Minibinder design against a CMP/dCMP-type deaminase domain-containing protein

The target was a CMP/dCMP-type deaminase domain-containing protein from land plants (Embryophyta).

Target sequence: MMSGENTIIDNENISSGPDPDHATVKFVASNDKDLKYLTQAVEEAYIGVECGDGGPFGAVIVRNNEIVVSCHNMVYKYKDPTAHAEIVAIREACKKLKEIKLSECEIYASCEPCPMCCGAIHLSRLKRLVYGAKAEAAVAIGFNSCIVNGVKGIELFNKSNLEIVKLDASIAEQVFHNTKEKLSL

Starting minibinder: SREEIMEATFERYFGTPNLAQQYEEYSDEDVDKYLRAAMKGRGVELSDAEVADLRARVRELAAQ

Co-folded model of the target and the binder:
């Protein structure tokens, strides 16, 4: 038996509890509006690359089914390595709403947020995250910061109340293929 | 139609006061770049006159 302070249990539910190798991130079902707003985030990614503003990443923040901001990566335009689409969107939404908490808002990200952006999502109190492309798809074409030292940002939410939707939409991963030539870094 | 694509694209990215206000601090040149980029993604190349008209609409919406 395990020590009294560990009580539990010994054998602690090896087969019946959470996966012992991975904490389970809670995913929820999509709703009717999710594809609409995710598509807008994907299109922001294209706009940002076309304008030379940054990498192929977009983000949209929504409150009460109205878009508060629609943004894209600004790393090149701002010369700021932290100006990811999610960071830009959070900053712009807080400025527009004159708030430091976005607890009635949802964020739509064209690609799985990196660890930095997941920290920002947590700090901002966003209630719901919807994303399209997996971080691995971005890493495959050279955006290595999407996974840092083997750590995916969304793993930070394994015990969080944040609602997370992975929306399986091929348009989100297509953005990497379709912008690859313009991204000659 | 081309006109329908232009209007739908404008409404999507610029067509509310919230969206238009994001561009208040951008120069006319930058707003024009964003308008042209959004339309190009839908297969539309804007003339100089068309982009100027759309920019004026962005500025009017932002003032609401």
């Amino acid at each position: 038996m395990m020590s009294g302070e560990n009580t539990i249990i010994d054998n602690e539910n090896i087969s019946s509890g959470p996966d012992p190798d991975h904490a389970t991130v809670k995913f929820v079902a999509s709703n009717d509006k999710d594809l609409k707003y995710l598509t807008q985030a994907v299109e922001e990614a294209y706009i940002g690359v076309e304008c030379g503003d940054g990498g192929p990443f977009g983000a949209v923040i929504v409150r009460n089914n109205e878009i508060v901001v629609s943004c894209h990566n600004m790393v090149y335009k701002y010369k700021d390595p932290t100006a990811h689409a999610e960071i830009v969107a959070i900053r712009e939404a807080c400025k527009k709403l004159k708030e430091i908490k976005l607890s009635e808002c949802e964020i739509y990200a064209s690609c799985e947020p990196c660890p930095m952006c997941c920290g920002a999502i947590h700090l901002s109190r966003l209630k719901r995250l919807v994303y399209g492309a997996k971080a691995e798809a971005a890493v495959a074409i050279g955006f290595n910061s999407c996974i840092v030292n083997g750590v995916k940002g969304i793993e930070l939410f394994n015990k969080s109340n944040l609602e997370i939707v992975k929306l399986d939409a091929s348009i989100a991963e297509q953005v990497f293929h379709n912008t690859k030539e313009k991204l000659s870094l | 139609s081309r006109e329908e694509i232009m209007e739908a694209t404008f409404e999507r990215y610029f067509g509310t006061p919230n969206l238009a206000q994001q561009y208040e601090e951008y120069s006319d040149e930058d707003v024009d770049k964003y308008l042209r980029a959004a339309m190009k993604g839908r297969g539309v190349e804007l003339s100089d006159a068309e982009v100027a008209d759309l920019r004026a609409r962005v500025r009017e919406l932002a003032a609401q």

All structures and binding effects described here were computed, and only experiments could confirm them.

The first mutant, A38I/R42S in the binder's third helix, had weaker predicted binding than the starting design. Binder Ala38 had rested against target Ile47, and binder Arg42 had formed a salt bridge with target Glu43. The mutant could not be placed reliably on the target, and neither mutation could be blamed individually.

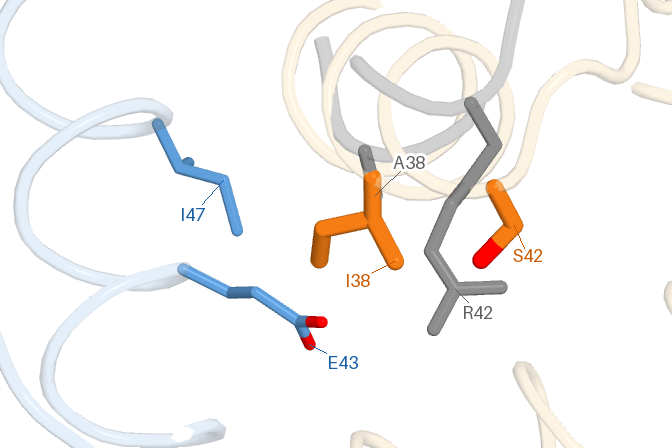
A38I/R42S beside target Glu43 and Ile47, with old side chains in gray, new ones in orange and target residues in blue. In every panel, a dashed line is a polar contact in that particular model; the text counts only contacts that most of the models share.

N18Q, in the second helix, was disfavored by the calculation. Binder Asn18 had hydrogen-bonded to the backbone of target Ile67, while lying against target Lys96 and bonding to it through its own backbone. Glutamine's extra methylene may have carried the amide out of position, although the mutant's placement was too uncertain to tell.

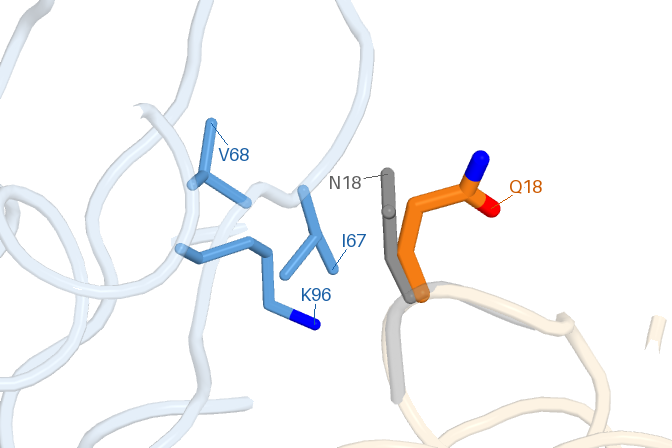
N18Q superimposed on the earlier design's pose, with target Ile67, Val68 and Lys96.

N18I/Q21M was expected to hurt binding badly. It removed both the Asn18 amide and that of binder Gln21, which had hydrogen-bonded to target Lys96. Nonpolar side chains probably suited these polar partners poorly, but no dependable model of the complex emerged.

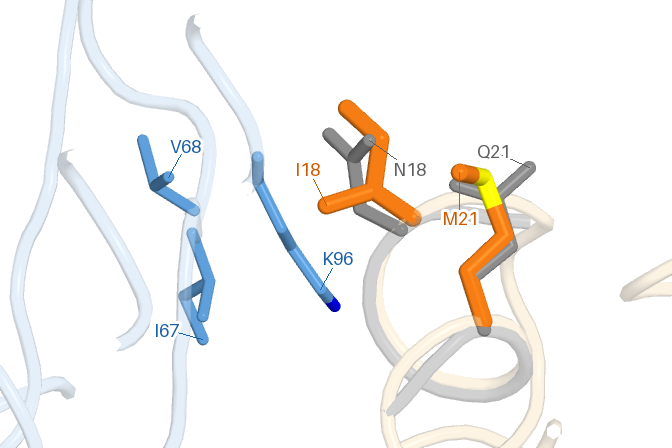
N18I/Q21M with target Ile67, Val68 and Lys96.

With K40H, in the third helix, predicted binding was weaker. Binder Lys40 had lain against target Glu50 and formed a salt bridge with it, despite the nearby positive charge of target Lys182. Histidine, shorter and mostly neutral, hardly reached Glu50, suggesting that the salt bridge was worth more than any relief from repulsion.

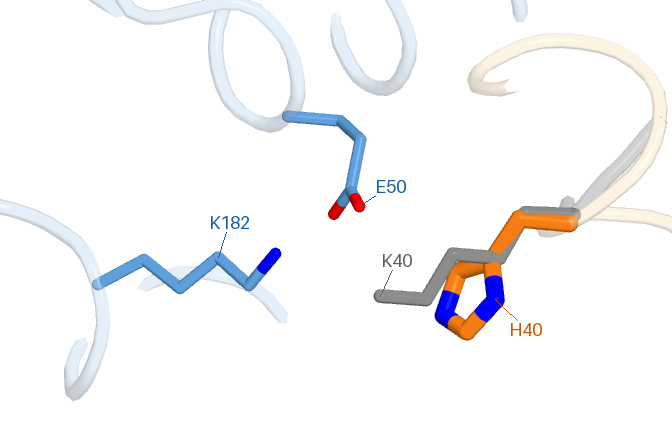
K40H with target Glu50 and Lys182.

The calculation strongly disfavored K33L, in the same helix. Binder Lys33 had only grazed target Cys51, and the mutant had no trustworthy placement, so the contacts did not explain so large a loss.

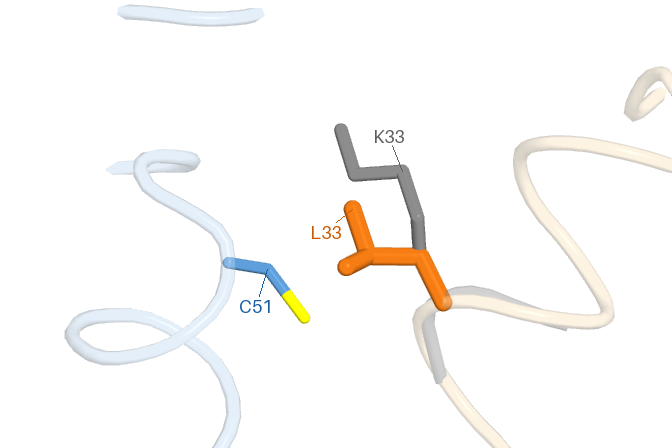
K33L with target Cys51.

G41L/R42N gave much stronger predicted binding and replaced the starting design as the current lead. Binder Gly41, in the third helix, had made no consistent contact, whereas leucine settled against Glu43 and Tyr46 on a target helix. Binder Asn42 gave up arginine's salt bridge to target Glu43 and found no lasting partner. The added packing was the likelier source of the gain, but neither mutation was tested alone.

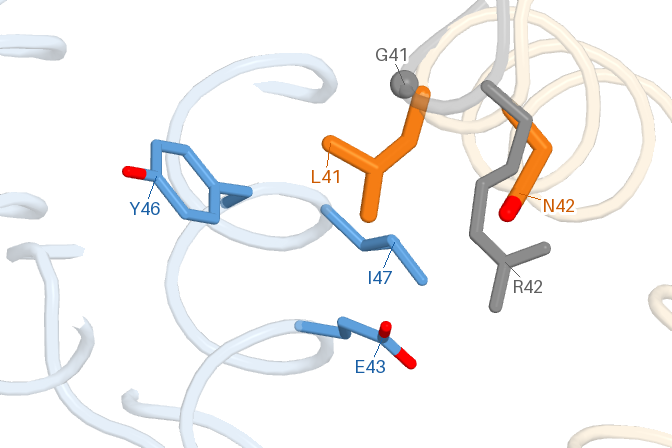
G41L/R42N with target Glu43, Tyr46 and Ile47.

Y34R, made in the third helix of this new lead, was expected to hurt. Binder Tyr34 had fitted against target Cys51, Asp53 and His72 and hydrogen-bonded to Asp53. Arginine made a salt bridge to Asp53 but lost the packing, apparently a poor exchange. Elsewhere, binder Ala38 gained contact with target Ile47, while Tyr26, in a binder loop, lost its hydrogen bond to target Tyr78.

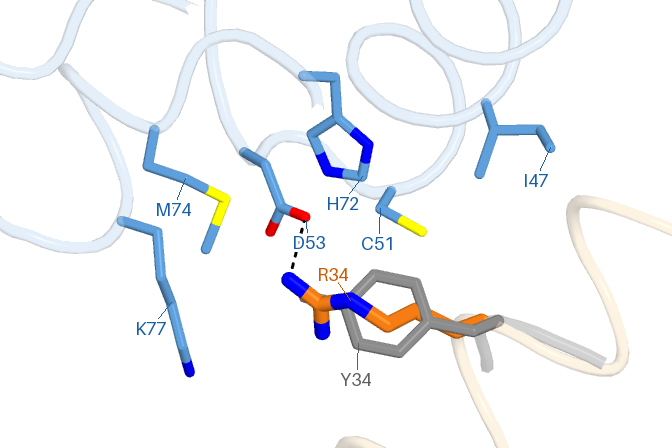
Y34R with nearby target residues, including Cys51, Asp53 and His72.

R12V, in the first helix, made predicted binding much weaker. Binder Arg12 had combined a backbone hydrogen bond to target Gln40 with a salt bridge to target Glu43. Valine kept only the backbone bond, which pointed to the charge pair as the important loss.

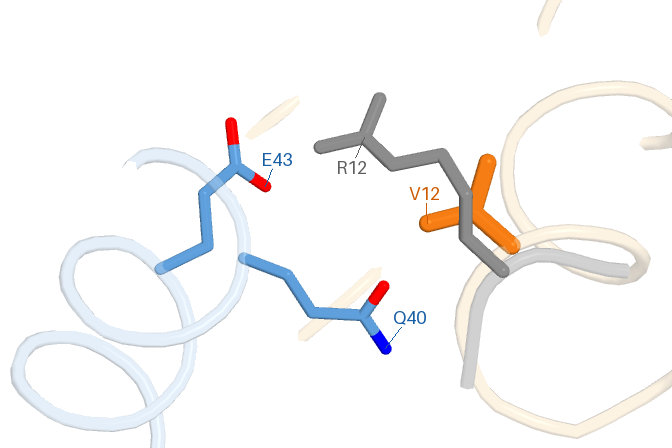
R12V with target Gln40 and Glu43.

Y34P was disfavored by the calculation. In place of tyrosine's packing and hydrogen bond, proline merely brushed target Ile47 and Cys51. Along the same binder helix, Lys33 lost its packing against target Cys51, Ala38 met target Ile47, and Leu41 shifted from target Glu43 to Ile47. Proline lacks a backbone amide hydrogen and may also have strained the helix.

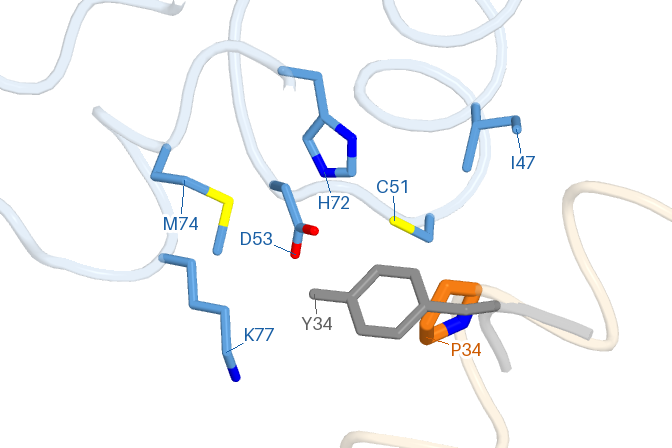
Y34P with nearby target residues, including Ile47, Cys51, Asp53 and His72.

Predicted binding was weaker with R12A. Like valine, alanine preserved the backbone bond to target Gln40 and lost the salt bridge to target Glu43. The contacts did not show why its penalty was smaller than valine's.

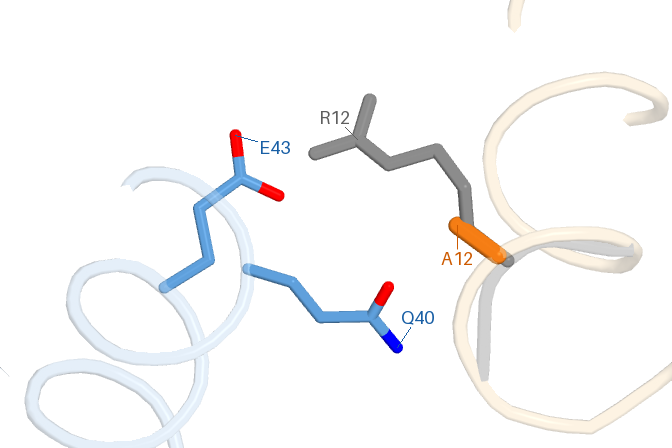
R12A with target Gln40 and Glu43.

P17L, in the second helix, was favored by the calculation and joined G41L/R42N in the current lead. Binder Pro17 had made no persistent contact, and leucine only skimmed target Lys96, while binder Asn18 lost its backbone bond to that lysine. These contacts did not account for the gain. One possibility was that leucine suited the helical backbone better than proline.

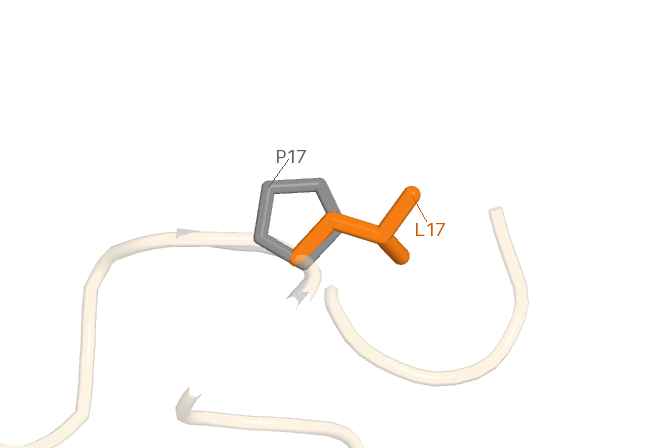
P17L, with no target residue near enough to be drawn.

K40H, now made on the lead carrying Leu17, was again expected to hurt. Lysine's packing and salt bridge with target Glu50 gave way to a glancing contact. Binder Asn18 gained a hydrogen bond to target Lys96, binder Leu41 moved from target Glu43 to Ile47, and binder Tyr26 lost its bond to target Tyr78. The same result in two backgrounds strengthened the case for a positive charge facing Glu50.

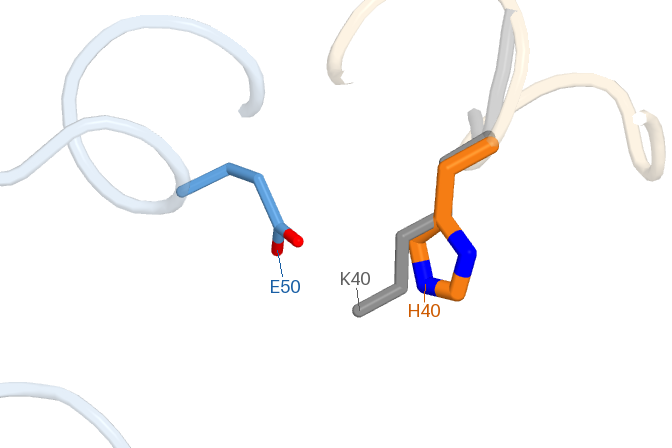
K40H with target Glu50.

Q21W left predicted binding far weaker than that of the current lead. Tryptophan lay against target Lys96 but did not reproduce glutamine's hydrogen bond to it. Binder Asn18 regained its backbone bond to Lys96, while binder Tyr26 lost its bond to target Tyr78. A bulky ring seemed a poor substitute for a slender hydrogen-bond acceptor here.

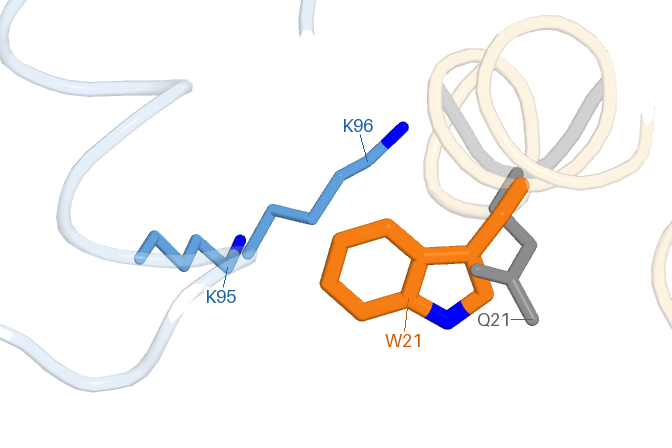
Q21W with target Lys95 and Lys96.

R12L was strongly disfavored by the calculation. Leucine lost both the salt bridge to target Glu43 and the backbone bond to target Gln40, which it scarcely touched. Binder Tyr13 gained packing against Gln40, and binder Asn18, Tyr26 and Leu41 changed contacts as they had in the repeated K40H mutant. The missing salt bridge was common to valine, alanine and leucine, making it the simplest explanation.

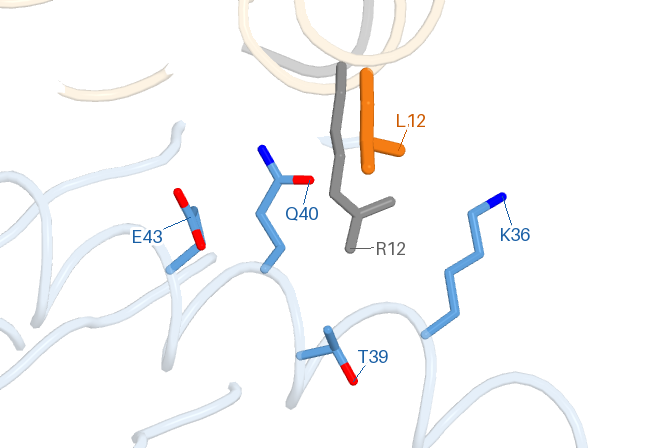
R12L with target Lys36, Thr39, Gln40 and Glu43.

The double mutant Q21E/Y26R had weaker predicted binding. Binder Glu21 made only faint contact with target Lys96 despite their opposite charges, and binder Arg26 hardly met target Tyr78, so both original hydrogen bonds were gone. Binder Arg12 and Asn18 also lost their bonds to target Gln40 and Ile67, respectively, and binder Tyr13 no longer packed against target Glu43. New contacts from binder Leu17, Leu19 and Tyr34 to target Gln40, Ser70 and Glu44, respectively, apparently did not compensate. The effects of the two mutations could not be separated.

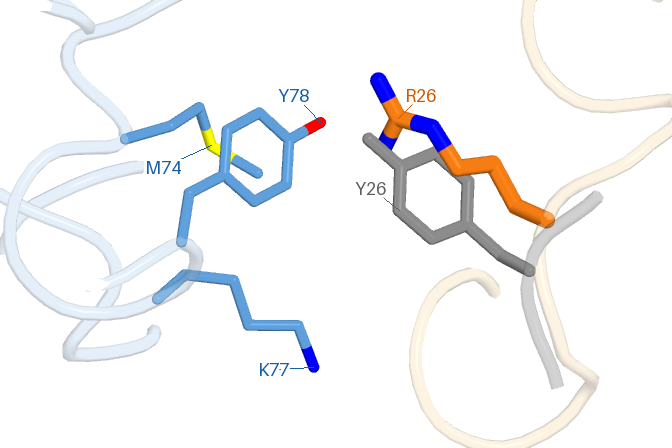
Y26R with target Met74, Lys77 and Tyr78.

L41F was expected to hurt severely. Phenylalanine met the same target residues as leucine, Glu43 and Tyr46, so the local contacts did not explain the drop. Binder Tyr26 lost its bond to target Tyr78, perhaps because the larger, stiffer side chain altered how the binder sat.

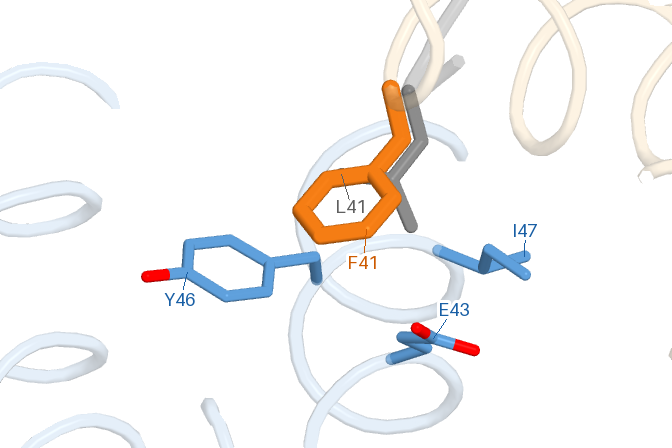
L41F with target Glu43, Tyr46 and Ile47.

The calculation disfavored Y34M. Methionine kept the packing against target Cys51 and His72 and added Ile47, but lost tyrosine's contact and hydrogen bond with target Asp53. The bond from binder Tyr26 to target Tyr78 also disappeared. Together with the arginine and proline results, this suggested that the site preferred packing and a polar bond from the same side chain.

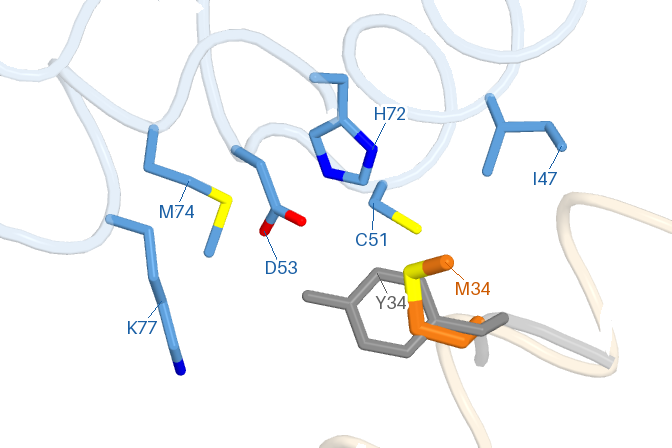
Y34M with nearby target residues, including Ile47, Cys51, Asp53 and His72.

Y13F, in the first helix, was expected to help and was carried into the current lead. Binder Tyr13 had hydrogen-bonded to target Glu43 and rested against Glu43 and Ile47. Phenylalanine gave up that bond but lay across target Gln40, Glu43, Glu44 and Ile47. Removing the hydroxyl may have let the ring fit the target helix more closely, with less cost for shedding water.

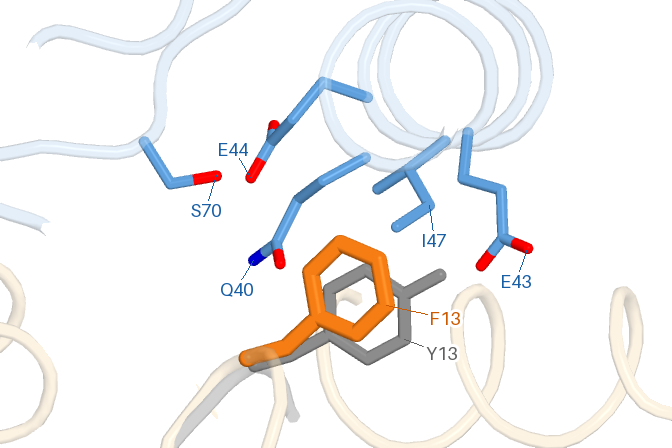
Y13F with target Gln40, Glu43, Glu44, Ile47 and Ser70.

The best design overall carried Y13F/P17L/G41L/R42N. Its predicted binding was much stronger than that of the starting design, and its interface was modelled with confidence.

Final sequence: SREEIMEATFERFFGTLNLAQQYEEYSDEDVDKYLRAAMKLNGVELSDAEVADLRARVRELAAQ

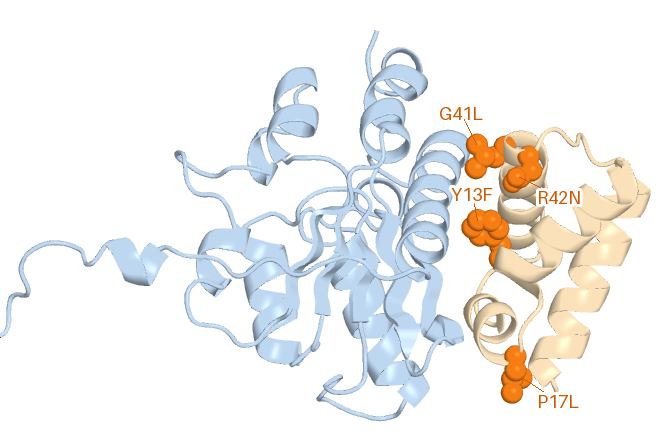
The whole final complex, with the target in pale blue, the binder in pale orange and side chains that differ from the start as orange spheres.

Overall, the predictions favored a binder that covered the target helix from Gln40 to Cys51 with nonpolar side chains and met its glutamates with positive charges. Binder Phe13, Ala37, Ala38 and Leu41 supplied the packing, while binder Arg12 and Lys40 paired with target Glu43 and Glu50. At binder position 34, tyrosine was preferred, offering a ring for target Cys51 and His72 and a hydroxyl for Asp53. Near target Ile67 and Lys96, the predictions favored keeping the neutral amides of binder Asn18 and Gln21, with leucine over proline at position 17.

The hydrogen bond from binder Tyr26 to target Tyr78 vanished in several disfavored mutants and looked worth preserving, although its value was never isolated. Binder Gln22 bonded to the backbone of target Ser70, and binder Glu25 and Asp30 formed salt bridges with target Lys95 and Lys77, but these positions were not varied. On the binder, the predictions argued against nonpolar replacements for Arg12, histidine at 40, leucine at 33, a longer amide at 18, arginine, proline or methionine at 34, and bulky aromatic rings at 21 or 41.